# Fitting an antibody to the exposed strands of Pf3 G5P

An exposed stretch of β-structure poses two chemical problems at once: its backbone needs precisely aligned hydrogen-bond partners, while its side chains present a patchwork of aromatic, aliphatic and charged groups. Here an antibody Fv faces such a site on the DNA-binding protein G5P of Pseudomonas phage Pf3. All structures and binding effects are computational predictions, with no experimental measurements behind them.

Target sequence: MNIQITFTDSVRQGTSAKGNPYTFQEGFLHLEDKPFPLQCQFFVESVIPAGSYQVPYRINVNNGRPELAFDFKAMKRA

Starting antibody: VH: QVQLVQSGAEVKKPGSSVKVSCKASGGTFSNSAISWVRQAPGQGLEWMGRIFVIPDAANYAQKFQGRVTITADKSTSTAYMELSSLRSEDTAVYYCARNPSLGGVFLNYFAYWGQGTLVTVSS VL: DIQMTQSPSSVSASVGDRVTITCRASQGIKYTRAWYQQTPGKAPKLLIYAVASRASGVPSRFSGSGSGTDFTLTISSLQPEDFATYYCQQSDMGLTTFGPGTKVDIK

Predicted complex (target, then binder):
Amino acid sequence: MNIQITFTDSVRQGTSAKGNPYTFQEGFLHLEDKPFPLQCQFFVESVIPAGSYQVPYRINVNNGRPELAFDFKAMKRA
Amino acid sequence: QVQLVQSGAEVKKPGSSVKVSCKASGGTFSNSAISWVRQAPGQGLEWMGRIFVIPDAANYAQKFQGRVTITADKSTSTAYMELSSLRSEDTAVYYCARNPSLGGVFLNYFAYWGQGTLVTVSS
Amino acid sequence: DIQMTQSPSSVSASVGDRVTITCRASQGIKYTRAWYQQTPGKAPKLLIYAVASRASGVPSRFSGSGSGTDFTLTISSLQPEDFATYYCQQSDMGLTTFGPGTKVDIK
Repeated sequence: MNIQITFTDSVRQGTSAKGNPYTFQEGFLHLEDKPFPLQCQFFVESVIPAGSYQVPYRINVNNGRPELAFDFKAMKRA
Repeated sequence: QVQLVQSGAEVKKPGSSVKVSCKASGGTFSNSAISWVRQAPGQGLEWMGRIFVIPDAANYAQKFQGRVTITADKSTSTAYMELSSLRSEDTAVYYCARNPSLGGVFLNYFAYWGQGTLVTVSS
Repeated sequence: DIQMTQSPSSVSASVGDRVTITCRASQGIKYTRAWYQQTPGKAPKLLIYAVASRASGVPSRFSGSGSGTDFTLTISSLQPEDFATYYCQQSDMGLTTFGPGTKVDIK
């Protein structure tokens, strides 16, 4: 299962209360049945080059609740 | 079902501080982004700031930078907003609100709201 | 700084009327556009997200549209429970701005 995500070059970096650095990057989730993408933010290990990607995902069940898990390591340019 | 339950109303003197709690139930608290929004009597909504519970990162509206602190306690599933150096214009209802998340991705709208906490600042 | 306006600031309407509320940003904003309904003494309730998507349980008489600096909320046939104040919202990198609100009153 793949979803299209467009990452922008809008990035915020900072330090958590425990002193750990984080990177927070803007993206847009493209859903086939929606006329407008969902603006969202991601915590990333390093800044993703701006552009559109096909991102693999899985549905995991956590405490009886389905959740998505994105595989950014396997994503490909769209 | 996600619920946000806030602490009770408070009456404060100018120059003091207030700390409002927001206990979350339902959903996974660790994957939460909790915002605080206030509304003065007869006025509109004013976003104050937000915390991501993991990685324990908060950001504030420029107007409140330096006076507001937003924190979260994972062990009790509770977010807090503390506003210092209170003035009469800080009299408002304070809401907590939660952004939806999807696989570690945070959306930018508020699907769940607390009931509100009235904070009255008077001499 | 993105500033938001709403028009009209208030409207008097009757049950069954079509009501349109417009929100305008001072500069072009991204697709995070949402609408909230608030009745007196209650917390705001999400109606529309991502410009045109209805939140769960929101009746189909509520619709959203728009692009660029302008977006609208339309109530196609006003019901008694729709008399409330409506707020638009945008976000930029998670920093949020609300519009000033539009009060919809019974005529």

HC and LC mark the antibody's heavy and light chains, and residues without a chain label belong to G5P. Numbering runs sequentially along each chain rather than following an antibody scheme.

In the starting model, CDR-H3 lies along the strand from L38 to F43, with HC V105 against C40, F42 and F70. CDR-H2 covers the aromatic patch of Y22, F24 and F43, while the light chain reaches from F36 to R12. Each design is built on the incumbent, the best so far, and compared with it.

## Design 1: HC F106Y and LC G94D

With HC F106Y in CDR-H3 and LC G94D in CDR-L3, predicted binding is improved. HC Y106 keeps the backbone hydrogen bond with Q41, but its ring rests on F24 instead of F43. LC G94 only grazes Q41, whereas the aspartate forms a salt bridge with R12.

Nearby, HC G104 gains a backbone hydrogen bond with F43, while HC D56 lets go of A17. Longer strand pairing and charge complementarity are both plausible causes, and this design cannot separate them. Both mutations are carried forward.

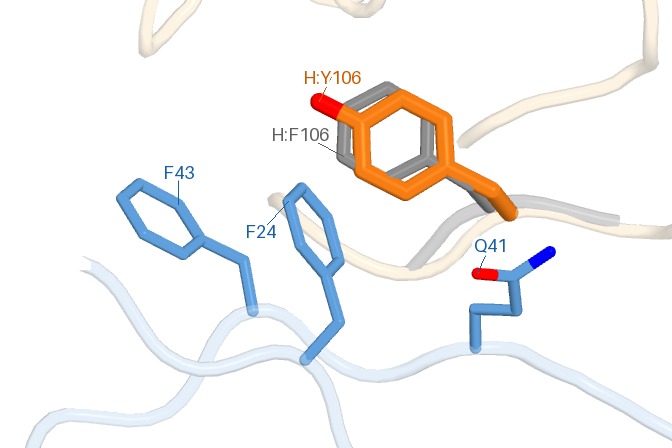
HC F106Y, with the old side chain in gray, the new one in orange, and target residues F24, Q41 and F43 in blue. These views use one predicted model apiece and draw its polar contacts as dashes; the text goes by what most predictions agree on, which may be fewer bonds.

## Design 2: HC L102Y and LC Y31K

HC L102Y in CDR-H3 and LC Y31K in CDR-L1 leave predicted binding essentially unchanged. The leucine lies against E67 and L68, while the tyrosine only brushes L68. LC K31 gives up the aromatic contact with F28 and approaches E26 without forming a salt bridge. A new hydrogen bond from the LC M93 backbone to Q41 may compensate, or the lost contacts may matter little. The incumbent stays.

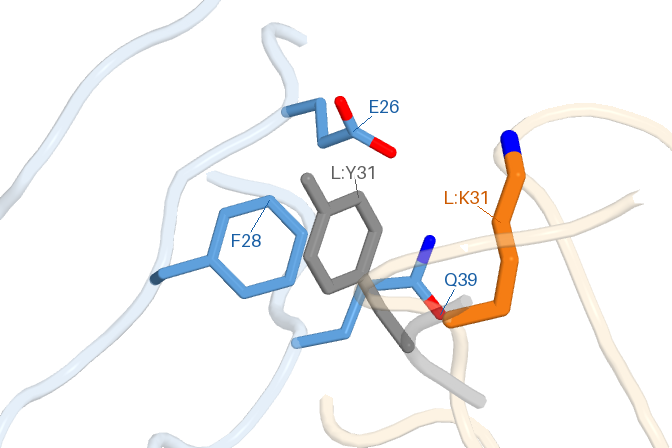
LC Y31K with target residues E26, F28 and Q39.

## Design 3: LC M93L

On its own, LC M93L in CDR-L3 ranks about level with the incumbent. Methionine stretches across V11, F24, Q25, E26 and Q41. The shorter, branched leucine exchanges F24 and Q25 for S10 and R12, keeping the backbone hydrogen bond to R12. This looks like an even trade between similar hydrophobic side chains, and it is not adopted.

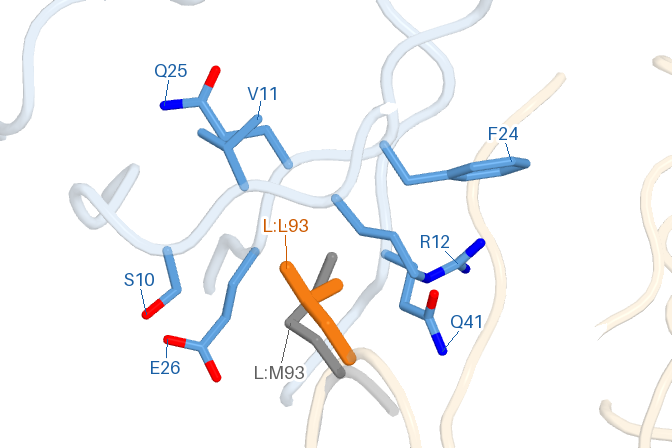
LC M93L among target residues S10 to R12, F24 to E26, and Q41.

## Design 4: HC N108H, LC T32V and LC S91T

Predicted affinity falls when HC N108H in CDR-H3 is combined with LC T32V in CDR-L1 and LC S91T in CDR-L3. The histidine lies against Q39, C40 and Q41 but lacks asparagine's hydrogen bond to Q41. Valine, shaped like threonine without the hydroxyl, still touches Q39 but no longer hydrogen-bonds to it.

New backbone hydrogen bonds from LC T91 to Q39 and LC M93 to Q41 do not rescue the design. Poorer polar matching around these glutamines may be responsible, although no single mutation can be blamed. All are dropped.

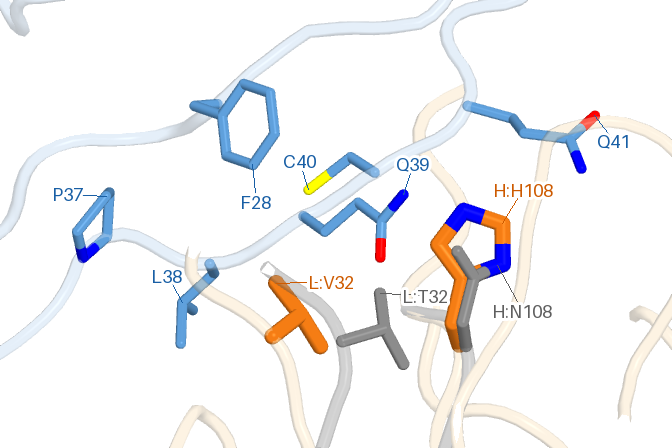
HC N108H and LC T32V with target residues F28 and P37 to Q41.

## Design 5: LC T32Y and LC M93D

Pairing LC T32Y with LC M93D makes little difference to predicted binding. The tyrosine loses threonine's hydrogen bonds to Q39, and the aspartate replaces methionine's broad contact with a hydrogen bond to S10. Meanwhile HC N108 shifts from Q41 to the backbone of Q39, and HC F52 picks up Q41. The heavy chain may be making up for what the light chain surrenders. Neither mutation is kept.

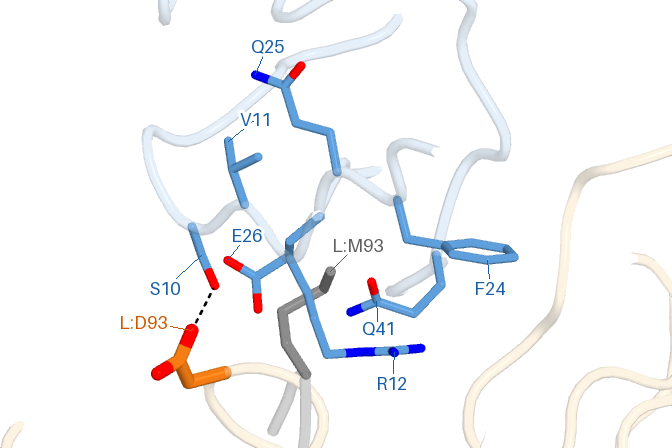
LC M93D with target residues S10 to R12, F24 to E26, and Q41.

## Design 6: HC A57P, HC G103R and HC L107I

HC A57P in CDR-H2, together with HC G103R and HC L107I in CDR-H3, ranks about the same as the incumbent. Proline meets Y22 as alanine does, and isoleucine retains L38 while losing C40. The arginine only skims E67, so its charge finds no salt bridge. The mutations seem tolerated without adding much, and the incumbent stands.

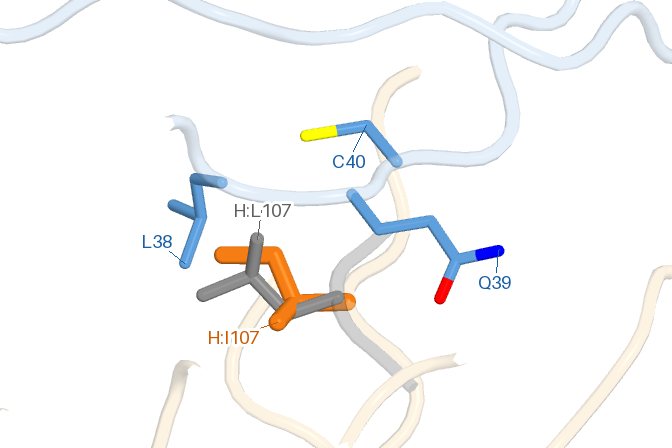
HC L107I beside target residues L38, Q39 and C40.

## Design 7: HC N99Q, HC G104F and LC V51I

Predicted affinity rises with HC N99Q and HC G104F in CDR-H3 plus LC V51I in CDR-L2. HC F104 preserves glycine's backbone hydrogen bond with F43 and adds packing against that same residue. LC I51 remains on F36, and neither HC N99 nor HC Q99 makes a lasting target contact. HC N108 also gains hydrogen bonds to Q39, as the LC T32 backbone loses its own.

Covering an exposed aromatic ring while keeping the strand pairing is an attractive explanation, but the phenylalanine is not tested alone. All three mutations enter the incumbent.

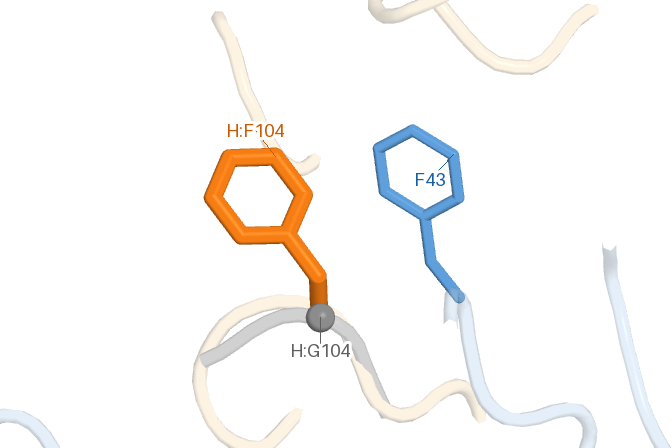
HC G104F beside target residue F43.

## Design 8: HC N31R and LC M93L

After HC N31R in CDR-H1 and LC M93L, predicted binding is about unchanged. The arginine makes a salt bridge with E67 where asparagine has no persistent contact, but HC T28 loses its hydrogen bond to that glutamate. One polar partner may simply be replacing another. LC L93 largely reproduces methionine's contacts, and neither mutation is retained.

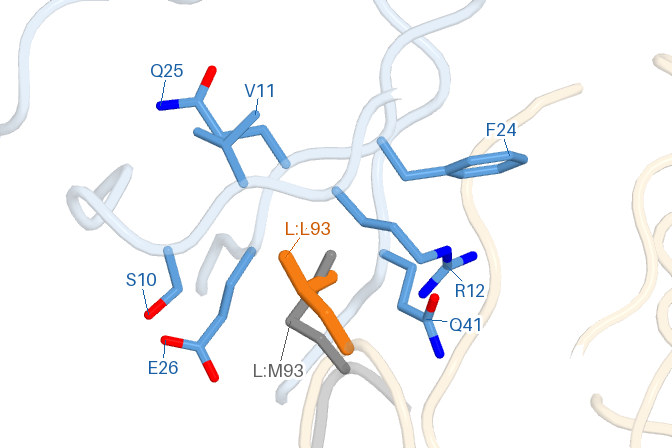
LC M93L alongside target residues S10 to R12, F24 to E26, and Q41.

## Design 9: HC L102I and HC G103F

The adjacent CDR-H3 mutations HC L102I and HC G103F rank far lower than the incumbent. The pose shifts: HC I102 leaves L68, both mutated residues make backbone hydrogen bonds to Q41, and the new ring settles on F42 and F70.

These contacts look appealing in isolation, but HC F104 moves to L29, losing both its hydrogen bond and its packing with F43, and HC P55 loses F24. The loop appears to slip out of register, perhaps because the new ring competes for the surface used by HC V105. The pair is discarded.

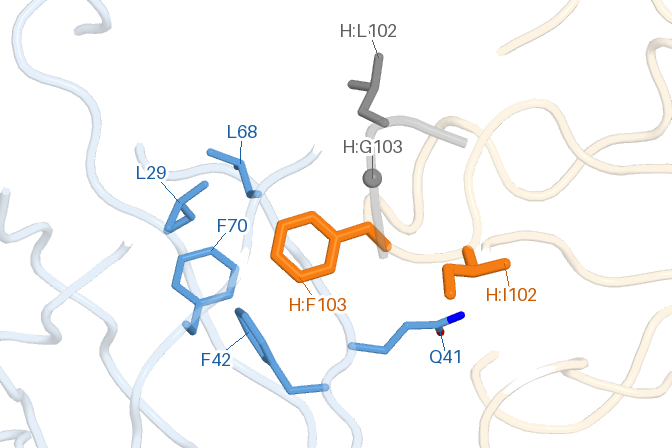
HC G103F and HC L102I, with the old binder laid onto the new pose, near target residues L29, Q41, F42, L68 and F70.

## Design 10: LC M93L

Tested alone on the present incumbent, LC M93L leaves predicted affinity about where it is. Leucine loses F24, Q25 and the backbone hydrogen bond to R12, though it now rests against that arginine. The exact contacts at this position seem to count for little, and methionine stays.

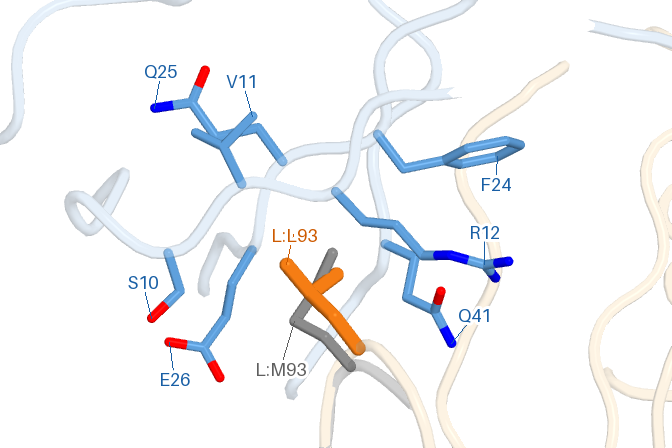
LC M93L shown with target residues S10 to R12, F24 to E26, and Q41.

## Design 11: LC T32P

LC T32P in CDR-L1 improves predicted binding. Threonine touches Q39 and hydrogen-bonds to it, whereas proline has no consistent target contact, and neighbouring LC R33 now leans on Q39.

The gain belongs to this mutation, yet the contacts do not readily explain it. Proline restricts the backbone and might favor a useful loop conformation, but that is conjecture. It is carried forward.

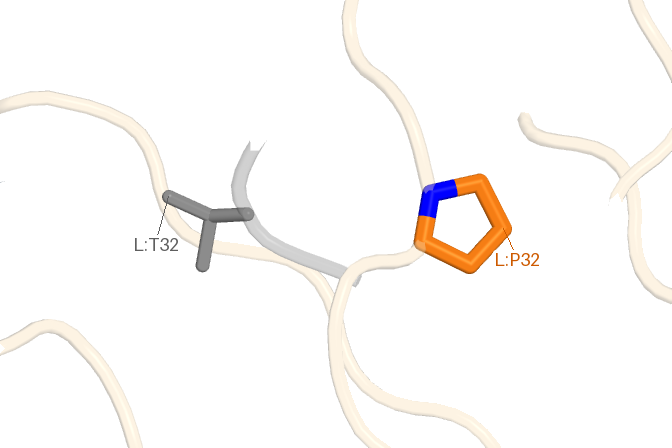
LC T32P, with the old binder laid onto the new pose and no target residue close enough to be drawn.

## Design 12: HC V105L

With HC V105L in CDR-H3, predicted binding is reduced. Both side chains contact C40, F42 and F70, so the list of partners offers no explanation. Leucine is longer and branches farther from the backbone, and may fit less well where the flanking residues are hydrogen-bonded to the target strand. Valine is retained.

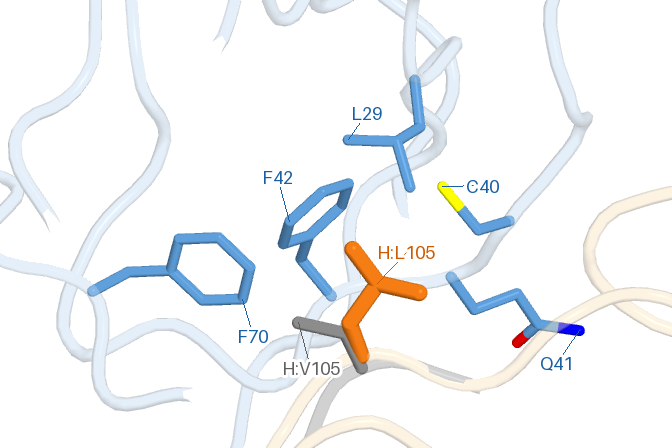
HC V105L with target residues L29, C40, Q41, F42 and F70.

## Design 13: HC L102R and HC G103I

The design carrying HC L102R and HC G103I ranks lower. Arginine gives up leucine's close contact with L68, and isoleucine, like glycine, hardly reaches that residue. A charge beside hydrophobic surface could be costly, as could a β-branched residue where the loop may need glycine's freedom. The effects are not separated, and both mutations are dropped.

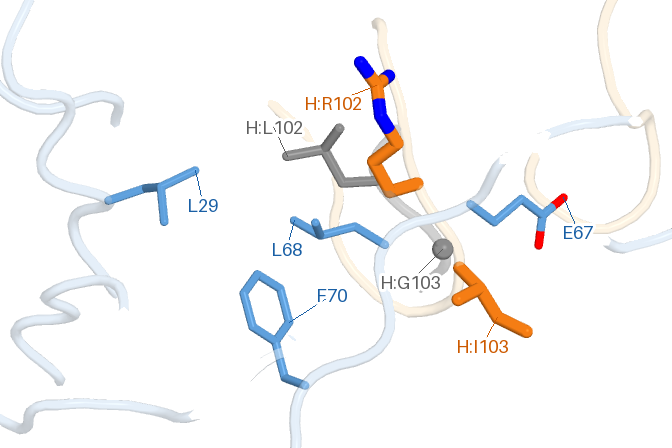
HC L102R and HC G103I with target residues L29, E67, L68 and F70.

## Design 14: HC L102W

Predicted affinity holds roughly steady with HC L102W. Where leucine contacts only L68, the indole also spreads over L29, L38, E67 and F70. There is evidently room for a large ring, but the wider footprint brings no clear benefit, for reasons the contacts do not reveal. Leucine remains.

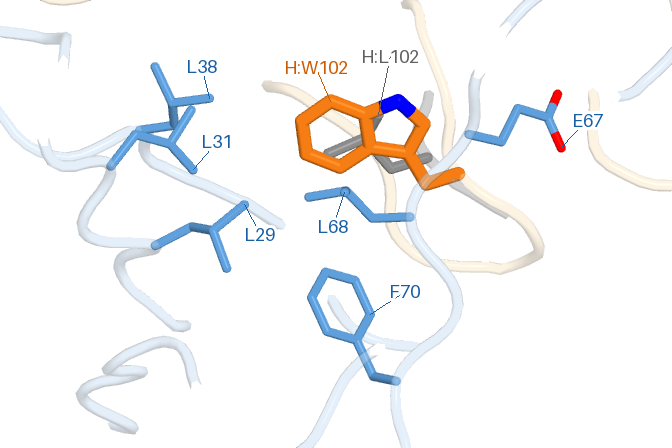
HC L102W among target residues L29, L31, L38, E67, L68 and F70.

## Design 15: HC P55V and LC A50Y

Combining HC P55V in CDR-H2 with LC A50Y in CDR-L2 reduces predicted binding. Valine keeps proline's partners, Y22, F24 and F43. The tyrosine goes well beyond alanine's glancing contact, pressing on L38 and Q39 and hydrogen-bonding to the Q39 backbone.

At the same time, HC L107 loses L38, and HC N108 loses its packing and backbone pairing with Q39. The tyrosine may be displacing CDR-H3, although a cost from removing the proline cannot be excluded. The incumbent is kept.

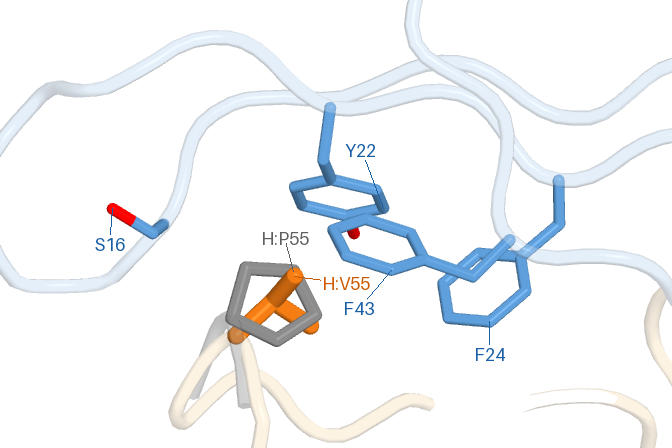
HC P55V with target residues S16, Y22, F24 and F43.

## Design 16: LC D94N

LC D94N in CDR-L3 produces no appreciable change in predicted binding. In this incumbent the aspartate only grazes R12, and the neutral asparagine does likewise. The salt bridge seen in design 1 therefore seems dispensable by this stage. Aspartate stays.

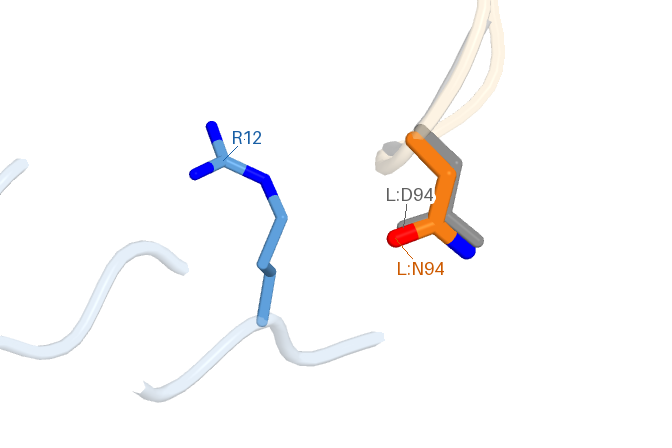
LC D94N near target residue R12.

## The resulting antibody

Design 11 is the best overall, ranking far higher than the start, with a confidently predicted interface. It carries HC N99Q, HC G104F, HC F106Y, LC T32P, LC V51I and LC G94D.

Final antibody: VH: QVQLVQSGAEVKKPGSSVKVSCKASGGTFSNSAISWVRQAPGQGLEWMGRIFVIPDAANYAQKFQGRVTITADKSTSTAYMELSSLRSEDTAVYYCARQPSLGFVYLNYFAYWGQGTLVTVSS VL: DIQMTQSPSSVSASVGDRVTITCRASQGIKYPRAWYQQTPGKAPKLLIYAIASRASGVPSRFSGSGSGTDFTLTISSLQPEDFATYYCQQSDMDLTTFGPGTKVDIK

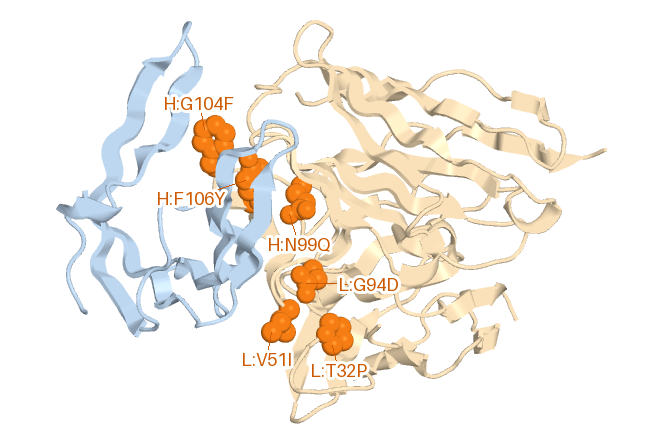
The whole final complex, with the target in pale blue, the binder in pale orange, and side chains that differ from the start as orange spheres.

## What G5P wants from a binder

The predictions favor a CDR-H3 held in register with the target strand, with backbone pairing from HC F104 to F43, HC Y106 to Q41 and HC N108 to Q39. The best model has aromatic rings at HC 104 and HC 106 covering F43 and F24, an aliphatic side chain at HC 107 against L38, and an amide at HC 108 for the two glutamines. Those choices are tested only in combinations, whereas the preference for compact valine over leucine at HC 105 is isolated.

Around this core, nonpolar HC F52, HC P55 and HC A57 cover the aromatic patch, while LC I51 and LC A52 cover F36. Proline is favored at LC 32 despite lacking a direct partner. There is latitude at LC 93 and LC 94, and HC 102 accepts leucine or a large aromatic.

The predictions argue against combinations that put bulky hydrophobic residues at HC 103, crowd CDR-H3 away from L38 and Q39, or strip side-chain hydrogen bonds from Q39 and Q41. Extra contacts alone do not reliably raise predicted affinity, and the largest loss comes when they are gained at the expense of the existing strand register.